The target is a bacterial type II toxin-antitoxin system toxin of the RelE/ParE family.

Target sequence: MIMSRVFRTRSFNRSTRRSSLTDRALCRAVVEMRQGLIDADIGGGLLKKRVALPGRGKRGSARVIVATKVGRYWFFLFCYEKSARATISSVERDALQLYASEFLGMSPAQLDRAVICGELQEICHDKDG

Starting minibinder sequence: DRILEAQRKIAPTIEKNVDKLDDPEAIKLFKELIKLVKAEKMDLDRSEEIIDKLEEILPDDGELFNQVFLFLALYLVRKRREQEAAEAAQ

A model of the two together, with the target as the first chain:
Amino acid sequence: MIMSRVFRTRSFNRSTRRSSLTDRALCRAVVEMRQGLIDADIGGGLLKKRVALPGRGKRGSARVIVATKVGRYWFFLFCYEKSARATISSVERDALQLYASEFLGMSPAQLDRAVICGELQEICHDKDG
Amino acid sequence: DRILEAQRKIAPTIEKNVDKLDDPEAIKLFKELIKLVKAEKMDLDRSEEIIDKLEEILPDDGELFNQVFLFLALYLVRKRREQEAAEAAQ
């Protein structure tokens, strides 16, 4: 049995600082994305996923940009709400792809060091089940 | 260098939005941050301090805030790759 490893990046954490987005919602989003439920595949290992904001009623959802390595490693890179932006530009998408390549190329040991130094925060341990 | 090209395309948007700020400290912090990106040595501690101060100043849902984060994400990737290249050369 192979467990997924799921991470929040420092950039993601700053982009969510005023949202009600929880780790539980992110972990649920990973389960959905593993089943193929995504809003867009934007290339370069990047996925866009709409995540519901609990307690918001019809105001709706945040958009998250996620990188994944064969469905076993998941990196939440960036978050935005639709009211702030309708889409991301091609320049911003290219920037996110370059950012993603940093994490997608890390070994397990590099990932562990990134968590220790605070560049990554690992989530979705046993607490989501 | 694709990282530098991407940063060059984002920087004008940041610079244009700086003029919309009515806080001299925010303007100063943004200009310092752009200078740090152009430098060959990254001061990570200062960059983080600038980001923390900007988070207190900027509007909660401002597009400028999101663009600053993308700009800094690229800066960190660029510097990490430069550090890895220097280590490989030793």

All structures here are computer models, and the effects on binding are predicted from them rather than measured.

The first round makes the substitution D60E in a binder loop, and predicted binding is about the same as for the starting design. Asp60 lies against the target's Arg18 and forms a salt bridge with it. The longer glutamate keeps the contact but loses the bridge, while the binder's Glu84 gains one with target Arg113. These changes may offset each other, and the starting design remains the reference, the best design so far.

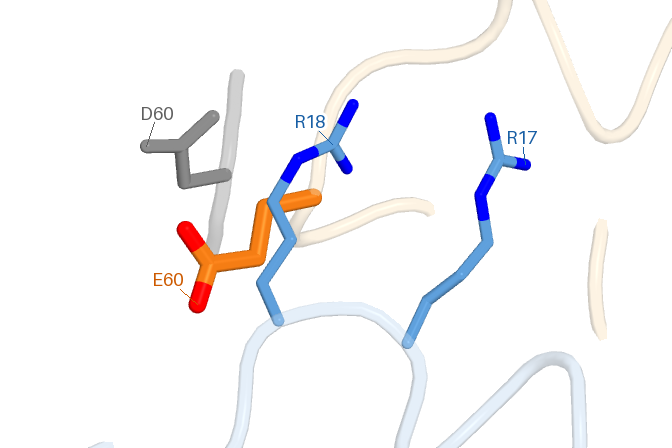
D60E beside target Arg17 and Arg18, with the old side chain in gray, the new one in orange and target residues in blue. In every panel, a dashed line is a polar contact in that particular model; the text goes by what most predictions agree on, which may be fewer bonds.

Round two combines E55H in helix 3 with R81W in helix 4, and the predicted effect is neutral. Histidine still touches target Arg14 but gives up the glutamate's salt bridge to it and its contact with target Arg17. Arg81 only grazes target Glu102, and tryptophan finds no lasting partner. The binder also settles differently, its Leu74 losing contact with target Ala95. Neither substitution is kept.

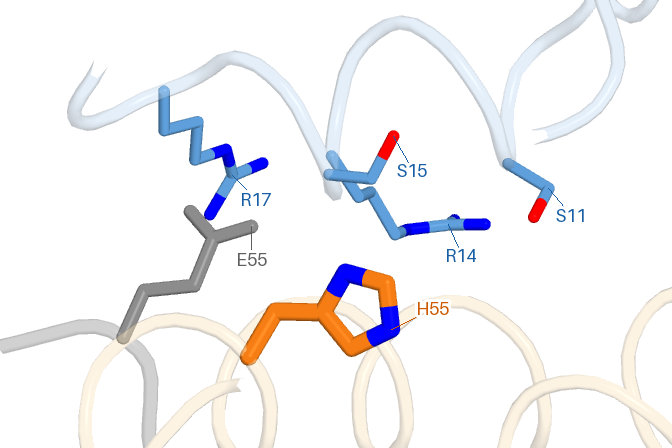
E55H with target Ser11, Arg14, Ser15 and Arg17.

With D60Q in round three, predicted binding is essentially unchanged. Glutamine rests against target Arg18 as aspartate does, but has no charge to form a salt bridge. Together with D60E, this suggests that the loop's bridge to that arginine is dispensable. The reference keeps Asp60.

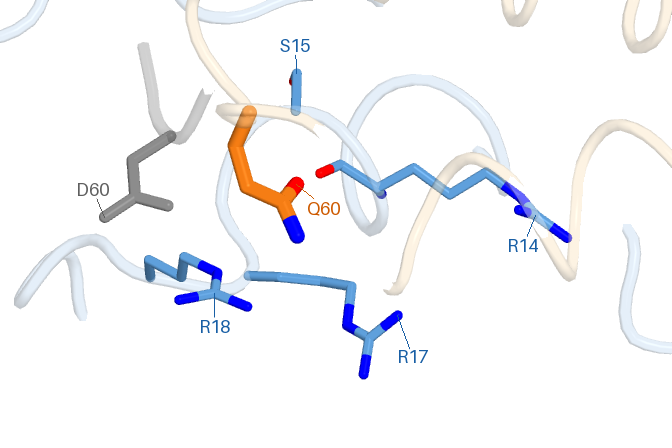
D60Q with target Arg14, Ser15, Arg17 and Arg18, the old binder superimposed on the new pose.

Round four introduces A73Q in helix 4, and the design is predicted to bind better. Alanine touches only the target's Tyr99, whereas glutamine also reaches its Arg10. A longer polar side chain plausibly suits a site flanked by an aromatic ring and a charged group. Elsewhere, binder Asp60 pairs with target Arg17, and binder Phe65 and Gln67 meet target Arg14 and Val91, respectively, while binder Leu74 loses target Ala95 and binder Val77 loses target Tyr99. This design becomes the reference.

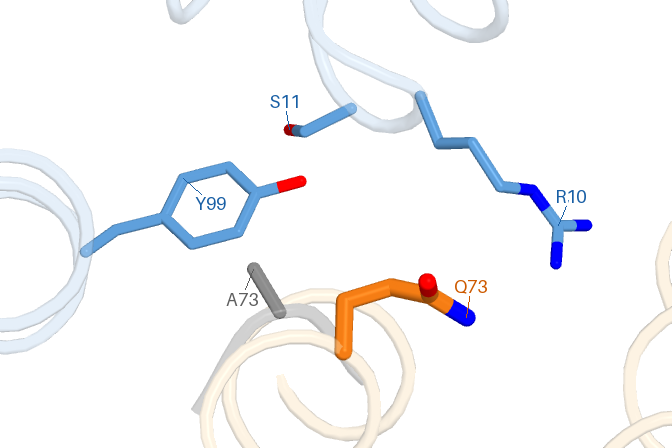
A73Q with target Arg10, Ser11 and Tyr99.

A6F, in helix 1, makes no appreciable difference to predicted binding in round five. Alanine scarcely reaches the target's Leu98, while phenylalanine lies across both that residue and target Ala95. The added hydrophobic contact may be cancelled by losses elsewhere, as binder Ile3, Glu55 and Gln67 cease to sit closely against target Glu102, Arg14 and Val91, respectively. The substitution is set aside.

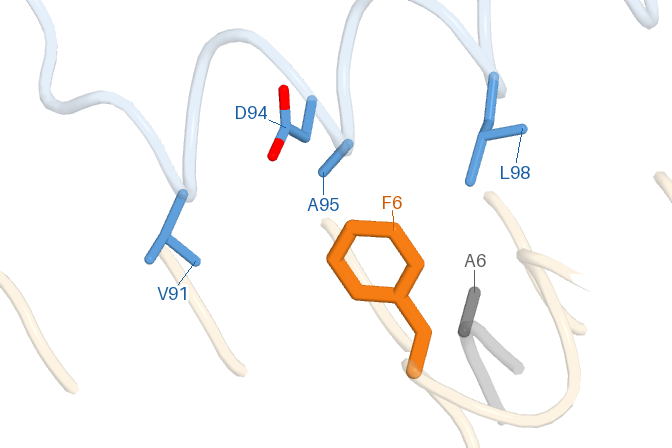
A6F with target Val91, Asp94, Ala95 and Leu98.

Round six pairs I3V with A6I, both in helix 1, and the predicted effect is strongly positive. Ile6 settles against target Ala95, replacing alanine's marginal contact with target Leu98. Val3 only brushes the target's Leu98 and Glu102, where Ile3 rested against the glutamate. Binder Lys9 takes over from Gln67 in touching target Val91, and binder Leu74 loses target Glu102. Moving bulk from position 3 to position 6 may seat the helix better, although neither substitution can be credited alone. Both enter the reference, joining A73Q.

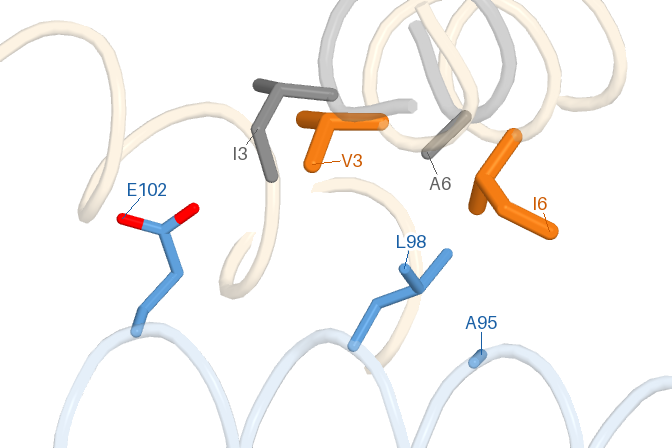
A6I and I3V with target Ala95, Leu98 and Glu102.

The helix 1 variant P12A, in round seven, is predicted to bind worse. Neither proline nor alanine holds a contact with the target, so the cause appears indirect, perhaps a change in helix shape. Binder Glu48 and Asp52 lose their salt bridges with target Arg10, and binder Arg80 approaches the like-charged target Arg113. A new hydrogen bond from binder Gln67 to target Ser89 apparently does not compensate, and Pro12 stays.

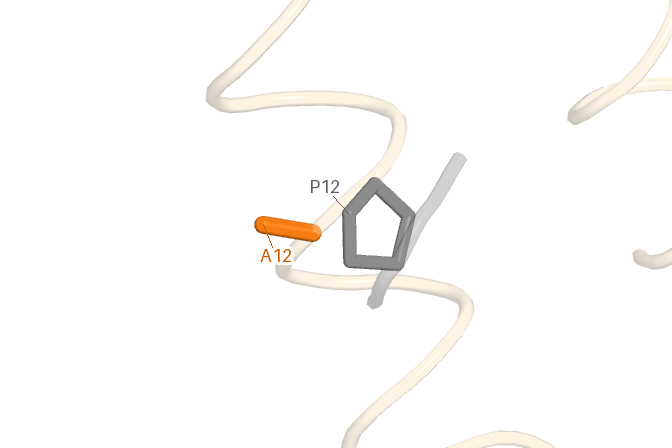
P12A, with no target residue near enough to draw.

In round eight, K9Y in helix 1 and E55Q in helix 3 together have a negative predicted effect. Tyrosine gives up the lysine's contact with target Val91. Gln55 stays against target Arg14 and makes a backbone hydrogen bond with target Arg17, but the glutamate's salt bridges to both are gone. Binder Phe65 also loses target Arg14, and binder Phe69 loses target Arg10 and Ser11. Either substitution could be responsible, particularly as the earlier pair containing E55H was tolerated, and both are dropped.

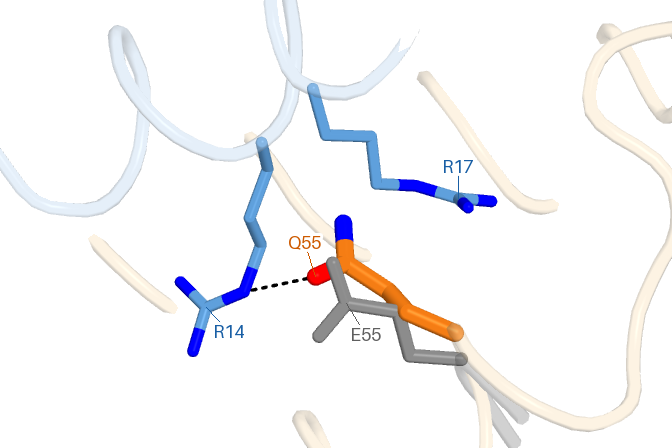
E55Q with target Arg14 and Arg17.

Round nine tests L74Y in helix 4, giving a design predicted to bind far worse. Leucine sits against the target's Leu98 and Tyr99, and tyrosine keeps these partners while extending to its Glu102. Meanwhile, binder Ile6 moves from target Ala95 to Leu98, and binder Lys9 gains a salt bridge with target Asp94. The added contacts do not explain the decline, though the larger, more polar ring may disturb the fit of helix 1. Leu74 is retained.

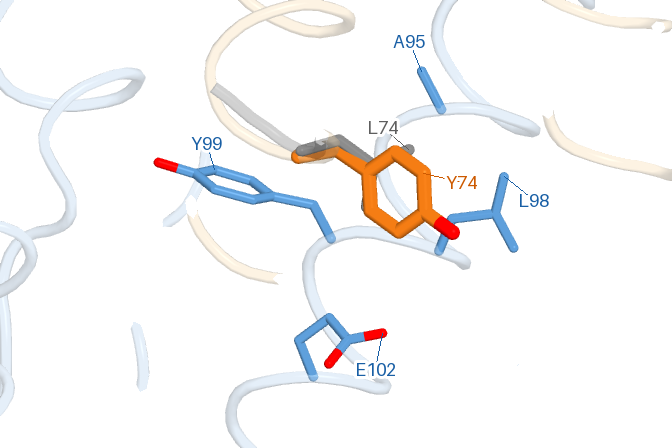
L74Y with target Ala95, Leu98, Tyr99 and Glu102.

For L70Y, also in helix 4, the predicted effect in round ten is strongly negative. Leu70 nestles among the target's Ala95, Leu96 and Tyr99, a hydrophobic patch well matched to an aliphatic side chain. The tyrosine variant cannot be placed reliably on the target, so its contacts are unknown. A reasonable inference is that the site has no room for the ring and its hydroxyl. The reference stands.

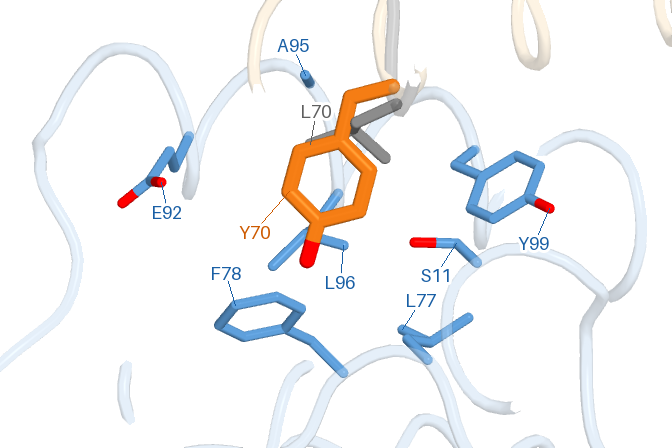
L70Y with nearby target residues, including Phe78, Ala95, Leu96 and Tyr99.

Round eleven makes F69I in helix 4, and this variant is predicted to bind much worse. Phenylalanine spans the target's Arg10, Ser11 and Arg14, of which isoleucine reaches only Arg14. Binder Ile6 also slips from target Ala95 to Leu98, and binder Lys9 and Phe65 lose target Val91 and Arg14, respectively. Flat aromatic rings lie well against arginine side chains, which probably makes a shorter, branched residue a poor replacement. Phe69 stays.

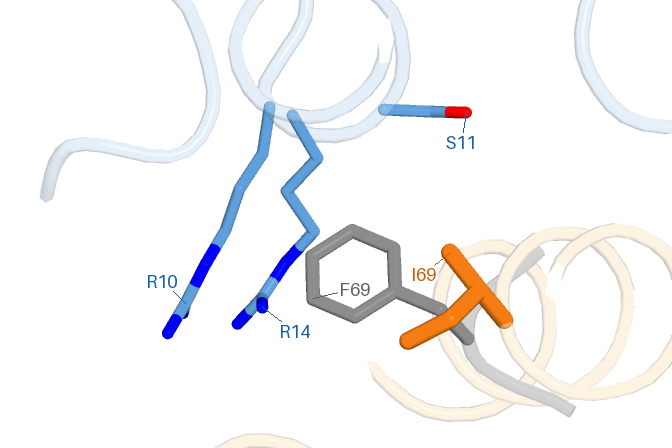
F69I with target Arg10, Ser11 and Arg14.

R2M in helix 1 and R78A in helix 4 come together in round twelve, with a large negative predicted effect. Arg2 lies along target Leu98, and Arg78 both touches target Glu102 and forms a salt bridge with it. Their replacements merely skim that glutamate, and binder Ile6 loses target Ala95. Removing positive charge near an acidic residue is a plausible cause, but the two substitutions cannot be separated. Both arginines remain.

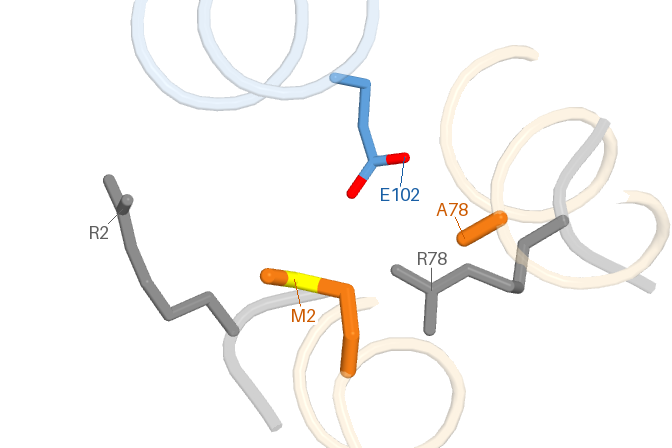
R2M and R78A with target Glu102, the old binder superimposed on the new pose.

Round thirteen places A89K near the end of helix 4 and leaves predicted binding about where it was. Neither side chain engages the target consistently, so the added charge presumably has nothing to act on. The substitution is not carried forward.

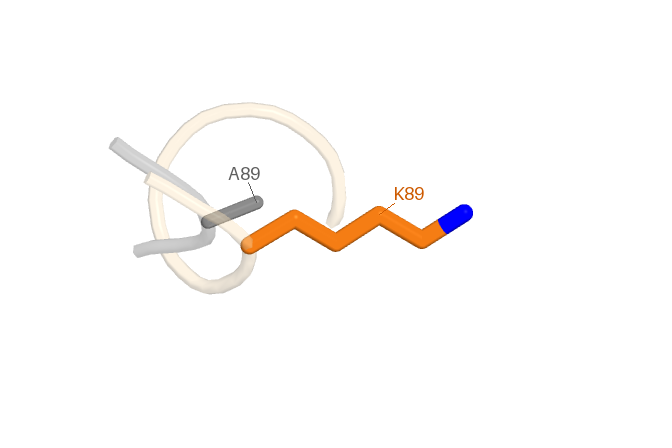
A89K, with no target residue near enough to draw.

With I6E in helix 1 and R81K in helix 4, the design of round fourteen is predicted to bind far worse. Glu6 loses the isoleucine's contact with target Ala95 and hardly reaches target Leu98. Lys81 still touches the target's Met106, but trades a salt bridge with its Glu119 for a bridge and a backbone hydrogen bond to its Glu102. Binder Lys9 and Glu55 also lose close contact with target Val91 and Arg17, respectively. A charge facing the hydrophobic surface at position 6 seems the likelier cause, though it is not tested alone. Neither change is kept.

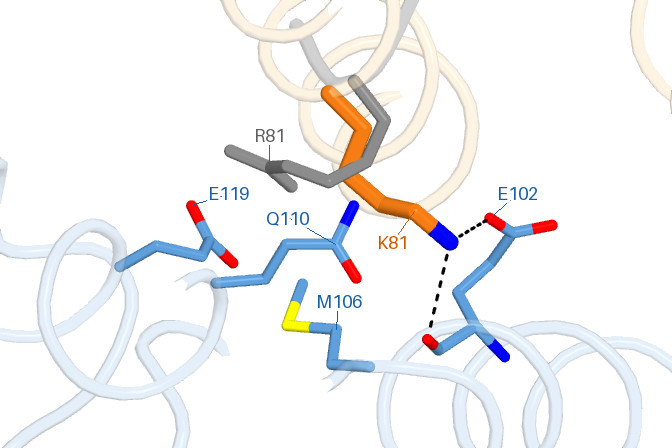
R81K with target Glu102, Met106, Gln110 and Glu119.

Round fifteen combines the loop substitution E40D with the reversion Q73A, and the predicted effect is sharply negative. Position 40 has no persistent target partner with either acid. Ala73 keeps target Tyr99 but no longer reaches target Arg10. The binder repositions, its Asp52 losing the salt bridge to that arginine and its Ile10 replacing Lys9 against target Val91. The result agrees with the benefit of glutamine in round four, although E40D may contribute. The reference is unchanged.

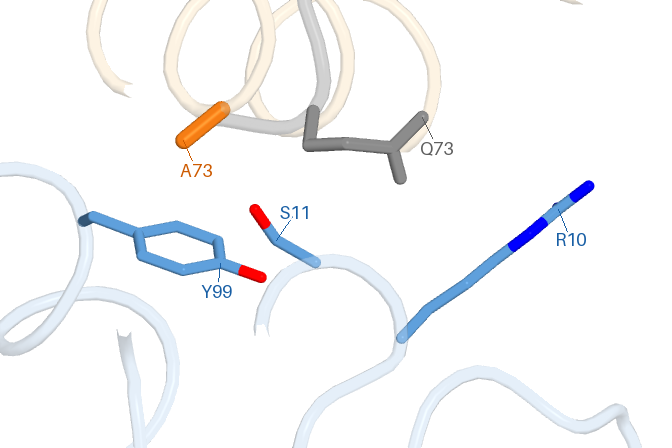
Q73A with target Arg10, Ser11 and Tyr99.

In round sixteen, L76A in helix 4 yields a design predicted to bind better. Leucine and alanine alike make only glancing contact with target Glu119, so local contacts do not explain the gain. The differences appear in binder helix 3, where Asp52 switches its salt bridge from target Arg10 to Arg14, and Glu55 moves its close contact from target Arg14 and Arg17 to Arg18, adding a salt bridge there. The smaller side chain may let the binder's helices adjust. L76A joins the reference.

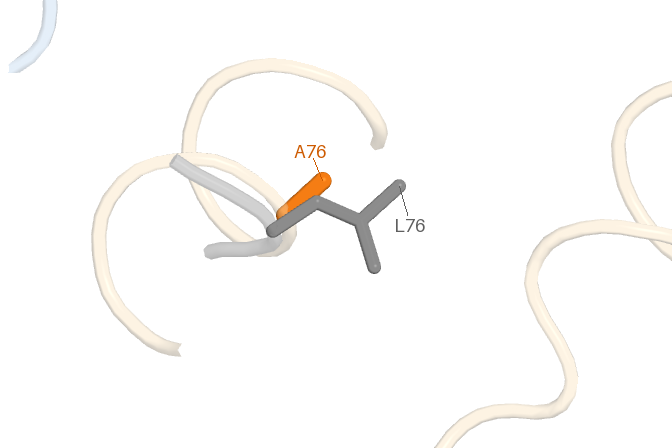
L76A, with no target residue near enough to draw.

E63S, early in helix 4, has a neutral predicted effect in round seventeen. Glutamate touches the target's Ala84 and pairs with its Arg85, whereas serine only grazes the target's Arg85 and Glu92. Binder Leu70 gains contact with target Glu92. The lost bridge may be worth little, or be balanced by removing a negative charge near that acid. The reference keeps Glu63.

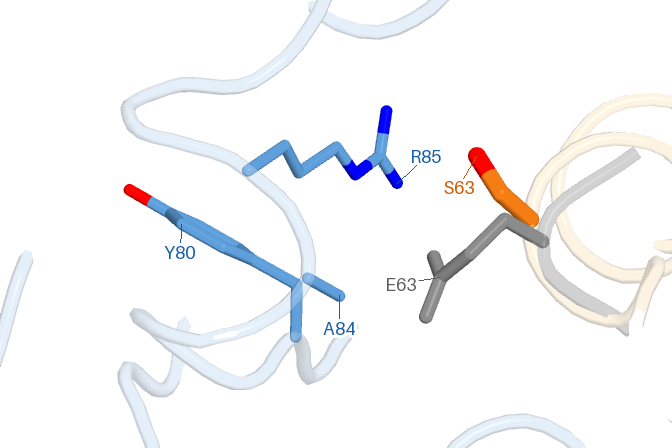
E63S with target Tyr80, Ala84 and Arg85.

Round eighteen introduces I51D in helix 3, and the variant is predicted to bind much worse. Isoleucine has only slight contact with target Arg14, and aspartate holds none. The larger losses are nearby: binder Asp52 and Glu55 give up salt bridges with target Arg14 and Arg18, respectively, and binder Glu63 nears the like-charged target Glu92. Aspartate, charged and poorly suited to helices, may unsettle the helix that presents Asp52 and Glu55. Ile51 is retained.

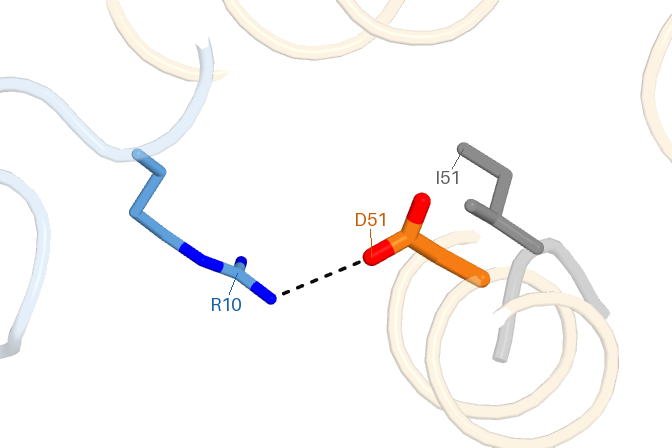
I51D with target Arg10, the old binder superimposed on the new pose.

The best design overall is that of round sixteen, which carries I3V, A6I, A73Q and L76A. It is predicted to bind far better than the starting design, and its interface is modelled with confidence.

Final sequence: DRVLEIQRKIAPTIEKNVDKLDDPEAIKLFKELIKLVKAEKMDLDRSEEIIDKLEEILPDDGELFNQVFLFLQLYAVRKRREQEAAEAAQ

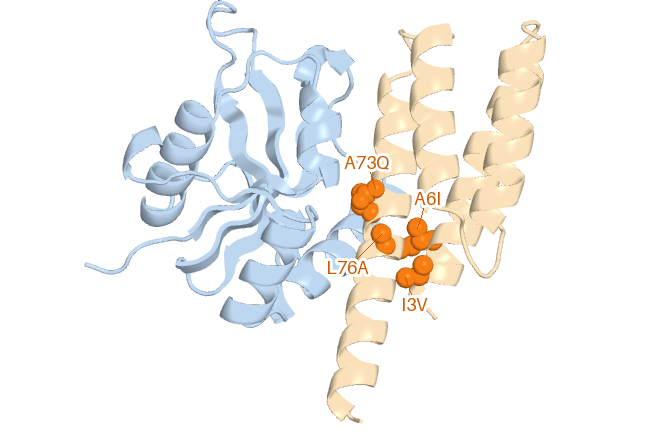
The whole final complex, with the target in pale blue, the binder in pale orange and side chains that differ from the start as orange spheres.

Against this target, the predictions favor a closely fitted hydrophobic centre on binder helix 4. Leucines at positions 70 and 74 cover the target's Phe78, Ala95, Leu96, Leu98 and Tyr99. Phenylalanine at 69 lies across the target's Arg10, Ser11 and Arg14, and glutamine at 73 links its Arg10 and Tyr99. On helix 1, the favored combination is valine at 3 with isoleucine at 6, the latter facing target Ala95.

Around this centre, the predictions favor complementary charge. Binder Glu48, Asp52 and Glu55 face the target's Arg10, Arg14, Arg17 and Arg18, while binder Arg78, Arg80 and Arg81 face its Glu102 and Glu119. The acids at binder positions 60 and 63 appear replaceable. Binder residues with little direct contact also matter, with proline preferred at 12, isoleucine at 51 and alanine at 76. The changes to avoid are tyrosine at 70 or 74, isoleucine in place of the ring at 69, aspartate at 51 and alanine at 12. Paired substitutions also argue, less specifically, against an acid at 6, removing Arg2 and Arg78 together, and replacing Lys9 and Glu55 together.